# Reading a minibinder interface on a PadR-family regulator

The starting design is a helical minibinder of 67 residues, and its target is a PadR-family transcriptional regulator from Corynebacterium. Nothing here has been made or tested, so every structure and binding effect is a prediction.

Target sequence: MYDITINQGINDDCCGRGGHKRHRRRMHRRHGQHGHHGQHRRGRGRGGRAGRGDLRHVLLVLLAEQPMHGYQLINEISERTDGAWTPSPGGIYPNLSLLEDEGLITMSVEDGRKMATLTADGRGRVEANPEWAGILDDYRERSDEDPRGRYGVAFRELKEAVRGAGVDKQDAVADVIAEAARRIRGL

Starting design: SIAAHRRLRARLDRLMRDGGTEDEFDDLLDEIDANARASLGDPALNYLFWDLYGEAFFYKRDTFRGQ

Predicted starting complex, target first:
């Protein structure tokens, strides 16, 4: 079960939760921004989540390890936060475009996929900001305190229990995991 | 679903062939994003929506950049 992205049920709700009132639609306005009575989706009503800089900084940190395409980036973010943060393409691609415009990454096509690679300026920026490497851990920890992070907490507890089980219990652990998978598929 | 992917793919192809407004591309991107979020439990389908989103996003950007 190494491909953990298959089982992430937690969505990065970067849109919409504020959609209770209409007022807004992106249609009316374009500037606004935040202000906004106006439309723009970025004017969210959500409490402070993945702050605008956090995703940008995480993308740079991950690309310092190796070039990646957008799907690899979401898999890494989801895995390292135990599912607490699973961005959507609508979160990832605009940020990659902005980073490219700033000269911090380049985008190229490899095997029909858009790959992002740090430039020298991007690598320098990551090296100048070592605290960015802790952002993913912060998200994992904040999710533990948020009731809505229950999937992340549950997966982390399962991982810890599996890791703590001795090799002499491997068959019993495998049976428990297989039963859980069957129950989940029957929902 | 795969049927939703086919419809969204065809809509992107039409917009690229016949021209579309920035709002039409934004609406398409929103629908692809929603389908990507809804398919997290199906990695092969999820990947297809990510691939479609990326194509539509950069096409829109390149088409309307400098406007």
């Amino acid at each position: 079960m190494y491909d953990i992205t298959i089982n992430q049920g937690i969505n990065d709700d970067c849109c919409g939760r504020g959609g209770h009132k209409r007022h807004r639609r992106r249609m009316h306005r374009r500037h606004g921004q935040h202000g906004h009575h106006g439309q723009h989706r970025r004017g969210r009503g959500r409490g402070g989540r993945a702050g605008r800089g956090d995703l940008r900084h995480v993308l740079l940190v991950l690309l310092a390890e190796q070039p990646m395409h957008g799907y690899q980036l979401i898999n890494e973010i989801s895995e390292r936060t135990d599912g607490a943060w699973t961005p959507s393409p609508g979160g990832i691609y605009p940020n990659l475009s902005l980073l490219e415009d700033e000269g911090l990454i380049t985008m190229s096509v490899e095997d029909g996929r858009k790959m992002a690679t740090l430039t020298a300026d991007g690598r320098g920026r990551v090296e100048a900001n070592p605290e960015w490497a802790g952002i993913l851990d912060d998200y994992r920890e904040r999710s533990d305190e948020d009731p809505r992070g229950r999937y992340g907490v549950a997966f982390r507890e399962l991982k810890e229990a599996v890791r703590g089980a001795g090799v002499d219990k491997q068959d019993a652990v495998a049976d428990v995991i297989a039963e859980a998978a069957r129950r989940i598929r029957g929902l | 679903s795969i049927a939703a992917h086919r419809r969204l793919r065809a809509r992107l192809d039409r917009l690229m062939r016949d021209g579309g407004t920035e709002d039409e591309f934004d609406d398409l991107l929103d629908e692809i994003d929603a389908n990507a979020r809804a398919s997290l439990g199906d990695p092969a389908l999820n990947y297809l929506f990510w691939d479609l989103y990326g194509e539509a996003f950069f096409y829109k950007r390149d088409t309307f950049r400098g406007q």

The binder's helix 2 and the following loop rest against the target's T86 to G90. Its helix 3 runs across the target's helical residues Y71, Y93 and S97, reaching the strand residues M107, R113 and K114. Each step mutates the current lead, initially the starting design.

## Helices 2 and 3

Step 1 changes R to Y at position 37, P to A at position 43, F to H at position 57 and R to A at position 61. On the target, R37 touches S88, P43 grazes Y71, F57 covers Y93, P94 and S97, and R61 hydrogen-bonds to S97 and pairs with E100. Is predicted binding better afterward, or not?

It is much worse, and no reliable pose emerges. Losing both a hydrophobic ring and a salt bridge may be responsible.

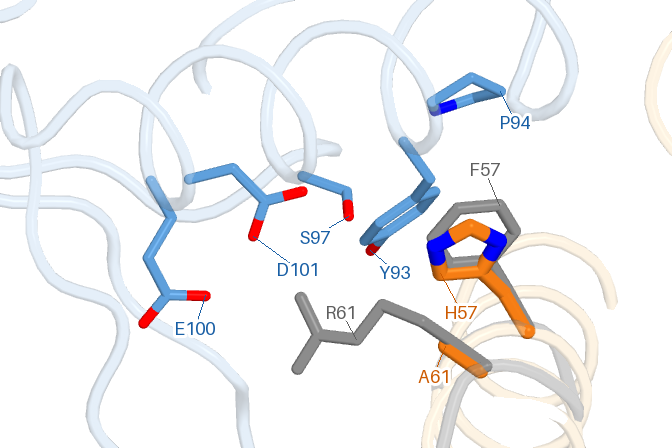
F to H at position 57 and R to A at position 61, overlaid on the earlier pose near target Y93, S97 and E100, with old side chains gray, new ones orange and target residues blue. Dashes in these pictures mark polar contacts in a single prediction; the text counts only contacts that most of the models share.

Step 2 changes D to E at position 26, D to F at position 30, P to E at position 43 and W to S at position 50. Neither aspartate has a steady partner and P43 skims target Y71, while W50 lies against target G70, Y71, I74, S88, P89, I92 and Y93. Will the target be bound less tightly?

No, more tightly, by prediction, and this becomes the current lead. S50 touches target Y71 and makes a backbone hydrogen bond with Y93, and F30 reaches target G18. The new glutamates find no lasting partner, and N46 loses its hydrogen bond to target Y71. Serine may let the helix seat more comfortably, though no mutation is tested alone.

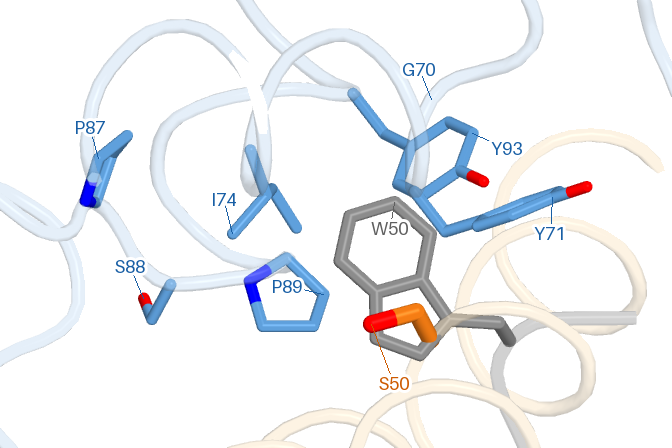
W to S at position 50, among target Y71, I74, P89 and Y93.

Step 3 changes S to A at position 50, D to F at position 51, Y to F at position 53 and F to W at position 58. On the target, S50 meets Y71 and Y93, D51 touches R113, Y53 covers P89, G90 and Y93, and F58 contacts Y93, S97, M107 and K114. What is the call: keep, cut or indifferent?

Cut; predicted binding worsens sharply. The variant has no dependable placement, perhaps because larger groups at 51 and 58 crowd the target's strands.

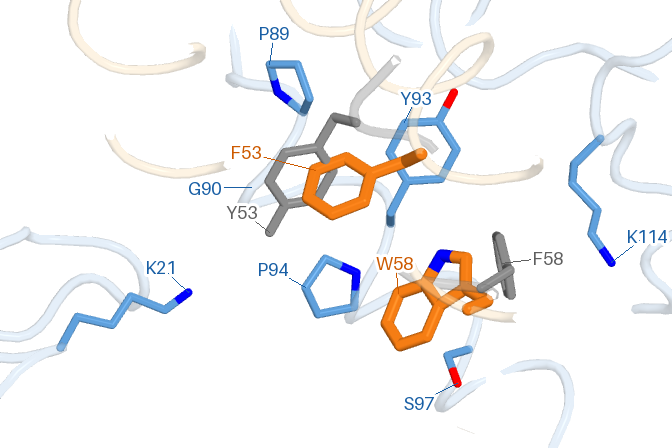
F to W at position 58 and Y to F at position 53, overlaid on the earlier pose near target P89, Y93 and K114.

Step 4 changes D to R at position 33 and S to W at position 50. D33 hydrogen-bonds to target S88 and the G90 backbone, while S50 meets target Y71 and Y93. What does this do to binding?

It greatly weakens predicted binding. W50 regains broad packing and D51 pairs with target R113, but R33 only brushes target G90. The binder shifts, pulling A36 and R37 off target P89 and S88. Extra packing apparently cannot make up for a dislodged helix 2.

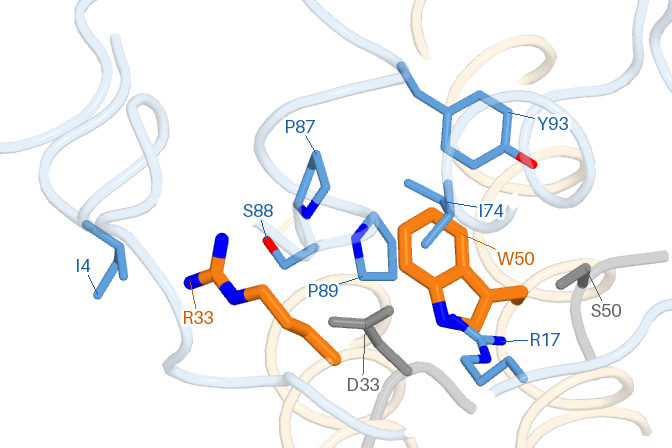
S to W at position 50 and D to R at position 33, with target I74, S88, P89 and Y93.

## The binder's loop and the middle of helix 3

Step 5 changes L to R at position 40, in the loop, and G to E at position 54, in helix 3. The old residues only graze target T86 and Y93, respectively. Relative to the current lead, would this be expected to raise or lower binding?

Raise it, most likely, and the variant takes over as the current lead. R40 rests on target T86 and hydrogen-bonds to its backbone. E54 lies against target Y93 and K114, hydrogen-bonding to Y93 and the K114 backbone. The pose moves, giving up the bond from S50 to target Y93 and a salt bridge from R65 to target D101. Both long side chains seem to reach polar groups that were going unused.

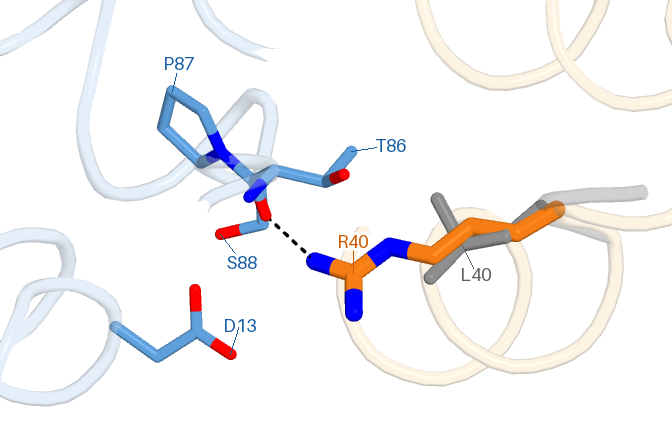
L to R at position 40, beside target T86, P87 and S88.

Step 6 changes D to I at position 33, D to Y at position 51, F to I at position 57 and F to W at position 58. On the target, D33 bonds to S88 and G90, D51 skims R113, and the phenylalanines flank Y93. Is binding better, or not?

It is predicted to be far worse, with no trustworthy pose. Isoleucine can supply neither aspartate's hydrogen bonds nor phenylalanine's flat face, which may explain the loss.

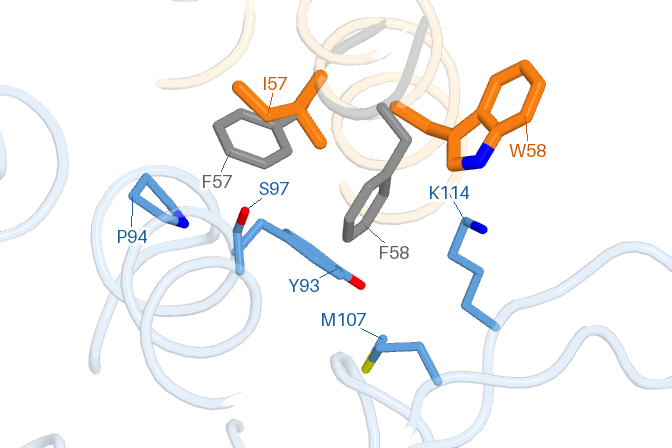
F to W at position 58 and F to I at position 57, overlaid on the earlier pose near target Y93, S97 and M107.

Step 7 changes Y to H at position 53 and F to W at position 57. Y53 spans target P89, G90 and Y93, and F57 spans target Y93, P94 and S97. Will the target be held less tightly?

Yes, much less tightly in the prediction. The binder shifts and R65 pairs with target D101 again. W57 keeps the old partners, but H53 loses target Y93, suggesting that its smaller, more polar ring covers too little.

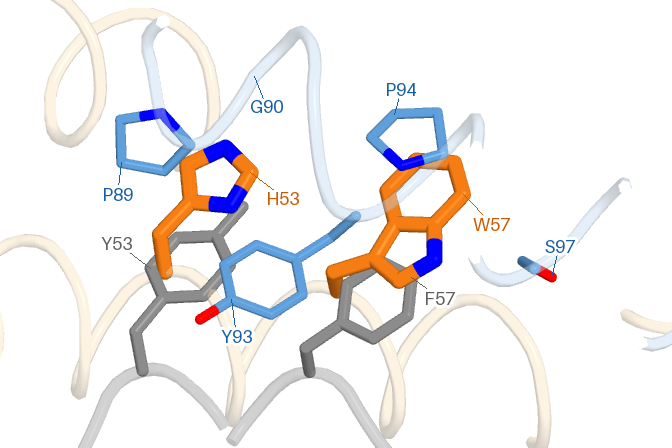
F to W at position 57 and Y to H at position 53, against target P89, Y93 and P94.

Step 8 changes F to W at position 30, Y to W at position 47, E to I at position 54 and F to Y at position 57. F30 now has no steady partner. On the target, Y47 touches Y71 and hydrogen-bonds to R113, E54 bonds to Y93 and K114, and F57 covers Y93, P94 and S97. Keep, cut or indifferent?

Cut; computed binding falls steeply. The packing at 47, 54 and 57 survives, W30 reaches target R17 and R65 pairs with target D101. However, the hydrogen bonds from 47 and 54 vanish and F58 leaves target Y93. Nonpolar contact seems a poor substitute for those bonds.

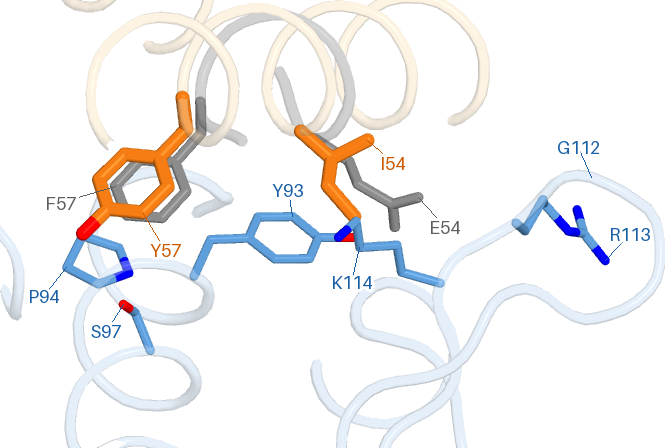
F to Y at position 57 and E to I at position 54, near target Y93, S97 and K114.

## The rim and the aromatic center

Step 9 changes R to N at position 37, R to A at position 40, Y to R at position 47 and R to D at position 61. On the target, R37 touches S88, R40 holds T86, Y47 meets Y71 and R113, and R61 engages S97 and E100. How does binding respond?

It is predicted to weaken greatly. In a shifted pose, the shortened side chains lose most or all of their contact, although R65 pairs with target D101. R47 hydrogen-bonds to target Y71 but brings positive charge close to R113. Lost reach and repulsion probably both contribute.

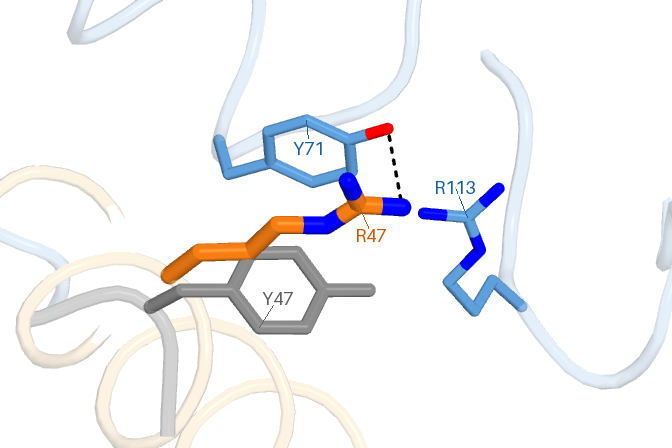
Y to R at position 47, beside target Y71 and R113.

Step 10 changes Y to F at position 53 and F to H at position 58. Y53 lies over target P89, G90 and Y93, and F58 over target Y93, M107 and K114. Should binding rise or fall against the current lead?

It is expected to fall. F53 keeps its partners, while H58 retains only target K114 and E54 lets go of that lysine. This points to histidine as a poor match for the hydrophobic patch, without clearing F53.

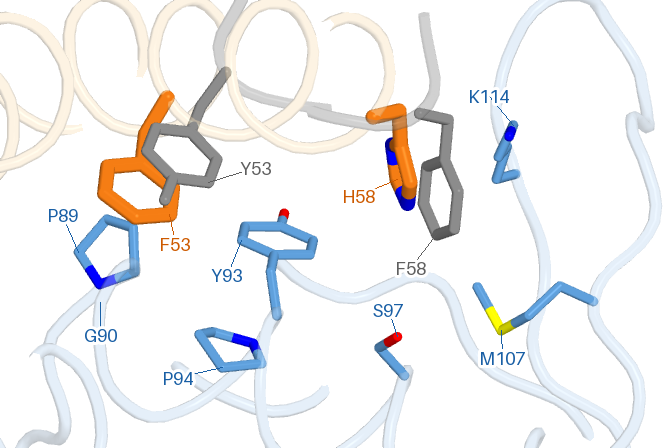
Y to F at position 53 and F to H at position 58, with target P89, Y93, M107 and K114.

Step 11 changes F to L at position 30, D to L at position 33, Y to Q at position 53 and F to Y at position 57. F30 is free of steady contact, D33 bonds to target S88 and G90, and both helix 3 rings rest on target Y93. Is binding better, or not?

It is far worse by prediction, and the binder finds no convincing placement. Removing both the polar anchor at 33 and the ring at 53 is a plausible cause.

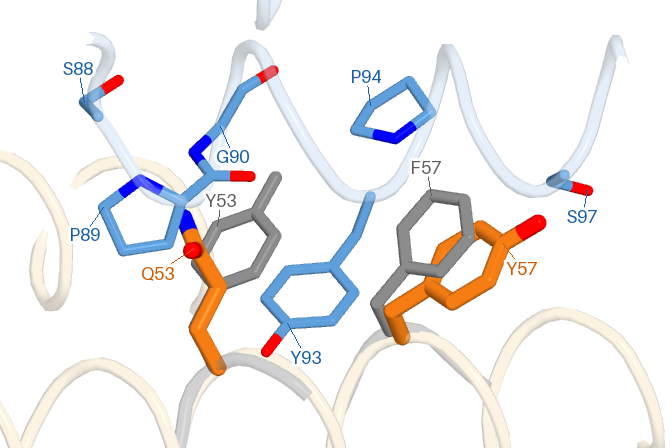
F to Y at position 57 and Y to Q at position 53, overlaid on the earlier pose near target P89, Y93 and P94.

Step 12 changes N to I at position 46, Y to Q at position 47, R to Y at position 61 and Q to H at position 67. On the target, N46 is again hydrogen-bonded to Y71, Y47 meets Y71 and R113, and R61 engages S97 and E100. Q67 has no regular partner. Will the target be bound less tightly?

Yes, a looser hold is predicted. I46 touches target I74, Q47 keeps only target Y71, Y61 skims target S97 and D101, and H67 stays free. The shifted pose gains a salt bridge from D23 to target R25 but puts E43 near the target's like-charged E79. The lost polar links, including the bond from R40 to target T86, probably outweigh the gains.

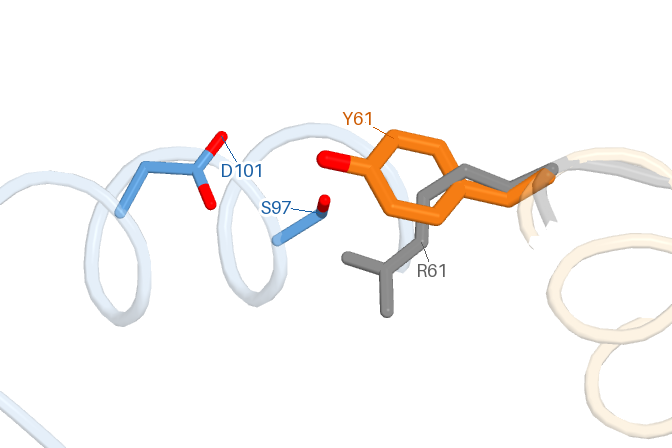
R to Y at position 61 near target S97 and D101, with the old binder overlaid on the new pose.

Step 13 changes A to G at position 36, N to Q at position 46, D to P at position 51 and Y to F at position 53. On the target, A36 touches P89, N46 bonds to Y71, D51 grazes R113, and Y53 covers P89, G90 and Y93. Keep, cut or indifferent?

Cut; modelled binding worsens. F53 holds its place, P51 touches target R113 and S50 bonds to target Y93. But the binder moves, G36 loses contact, and the hydrogen bonds from 46 and 47 disappear. Glycine and proline may also destabilize their helices.

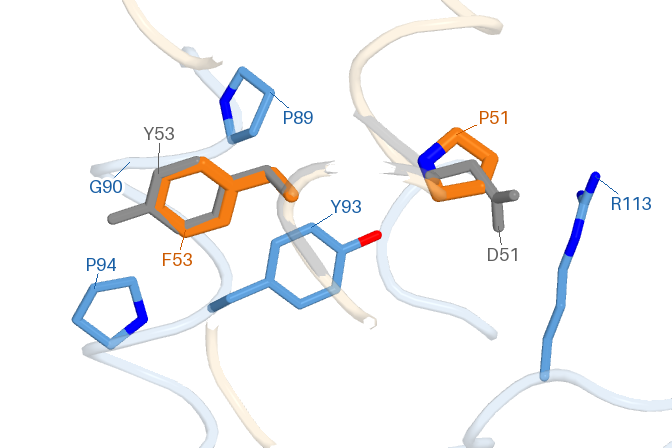
Y to F at position 53 and D to P at position 51 near target P89, Y93 and R113, with the old binder overlaid on the new pose.

## Around the target's Y93 and K114

Step 14 changes E to Q at position 54 and F to Y at position 58. E54 hydrogen-bonds to target Y93 and the K114 backbone, while F58 touches target Y93, M107 and K114. What does this do to binding?

Nothing notable; predicted binding holds about steady, and the current lead stays. Despite a shift, Q54 makes the same bonds, and Y58 loses only target M107. Position 54 appears to need reach and hydrogen bonding more than charge.

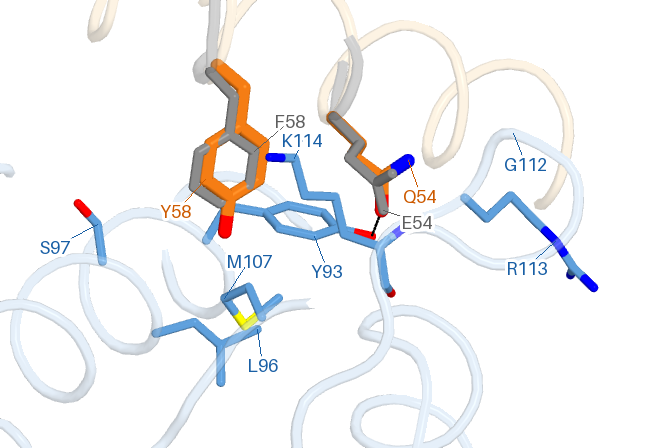
E to Q at position 54 and F to Y at position 58, near target Y93, M107 and K114.

Step 15 changes R to N at position 40 and F to L at position 58. R40 bonds to the backbone of target T86, and F58 sits among target Y93, M107 and K114. Would this be expected to raise or lower binding?

Lower it, most likely, and by a lot. N40 and L58 merely brush target T86 and K114. As the pose shifts, E43 gains a backbone hydrogen bond with target Y71, but E54 loses its own bonds. The ring at 58 may help hold E54 in position.

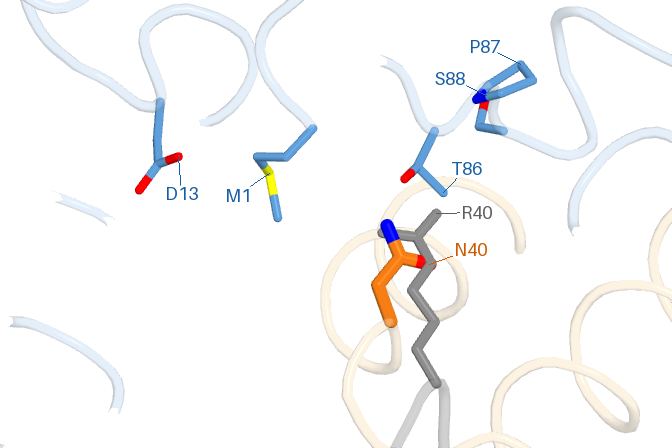
R to N at position 40, beside target T86, P87 and S88.

Step 16 changes N to L at position 46, Y to D at position 53, E to D at position 54 and F to Y at position 58. On the target, N46 bonds to Y71, Y53 covers P89, G90 and Y93, and E54 and F58 both meet Y93 and K114. Is binding better, or not?

The prediction is much worse, with no credible pose. Since Y58 is tolerated in step 14, suspicion falls on the other mutations, which remove hydrogen-bonding ability at 46, a ring at 53 and reach at 54.

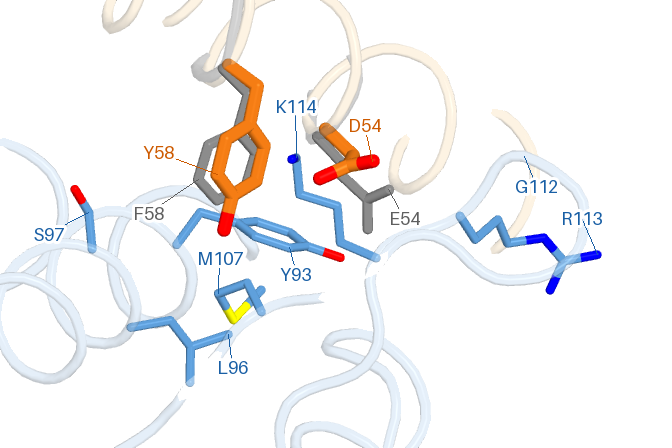
E to D at position 54 and F to Y at position 58, overlaid on the earlier pose near target Y93, M107 and K114.

Step 17 changes Y to F at position 47, E to R at position 54, F to W at position 57 and Q to N at position 67. On the target, Y47 bonds to R113, E54 bonds to Y93 and K114, and F57 covers Y93, P94 and S97. Q67 lacks a steady partner. Will the target be bound less tightly?

Yes, less tightly, as computed. The pose shifts, bringing S50 onto target P89. F47 still packs but cannot hydrogen-bond, R54 only rests on target Y93, W57 leaves target S97, and N67 stays free. Arginine at 54 probably sits poorly near the target's positive K114.

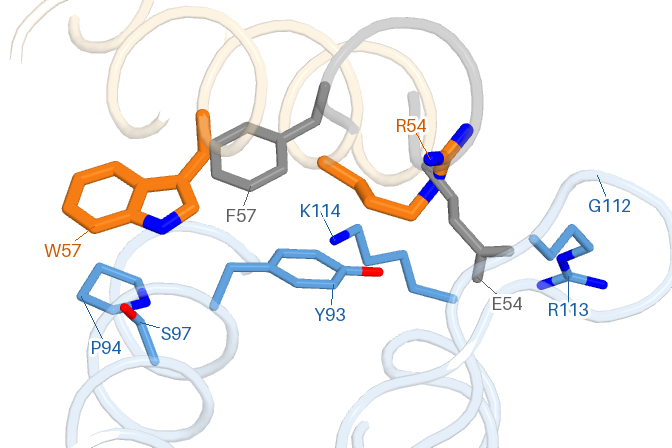
E to R at position 54 and F to W at position 57, near target Y93, P94 and K114.

## What this target wants

The best design comes from step 5 and carries the mutations of steps 2 and 5. It is predicted to bind far better than the start, with a confidently modelled interface.

Final design: SIAAHRRLRARLDRLMRDGGTEDEFEDLLFEIDANARASRGDEALNYLFSDLYEEAFFYKRDTFRGQ

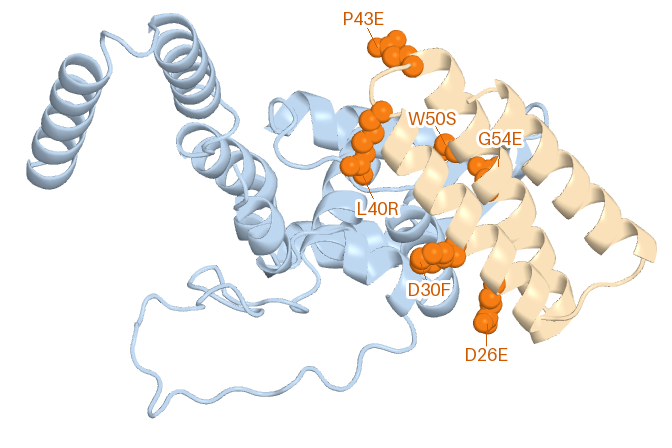
The final complex, with the target pale blue, the binder pale orange and side chains that differ from the start as orange spheres.

The predictions favor an aromatic center around the target's Y93, formed by the binder's Y53, F57 and F58, with tyrosine apparently acceptable at 58. Beside it, they favor a long hydrogen-bonding residue at 54, glutamate or glutamine, and a small serine at 50. Most mutations come in groups, so these individual preferences are inferences.

Around that center, the favored binder has D33 bonding to target S88 and G90, with A36 and R37 resting on target P89 and S88. R40 reaches the target's T86 backbone, N46 bonds to target Y71, Y47 bonds to target R113, and R61 pairs with target E100.

The predictions argue against shortening the arginines at 40 and 61, replacing the central rings with histidine, tryptophan or nonaromatic residues, and placing positive charge near the target's R113 and K114. They also discourage trading a well-placed hydrogen bond for hydrophobic bulk.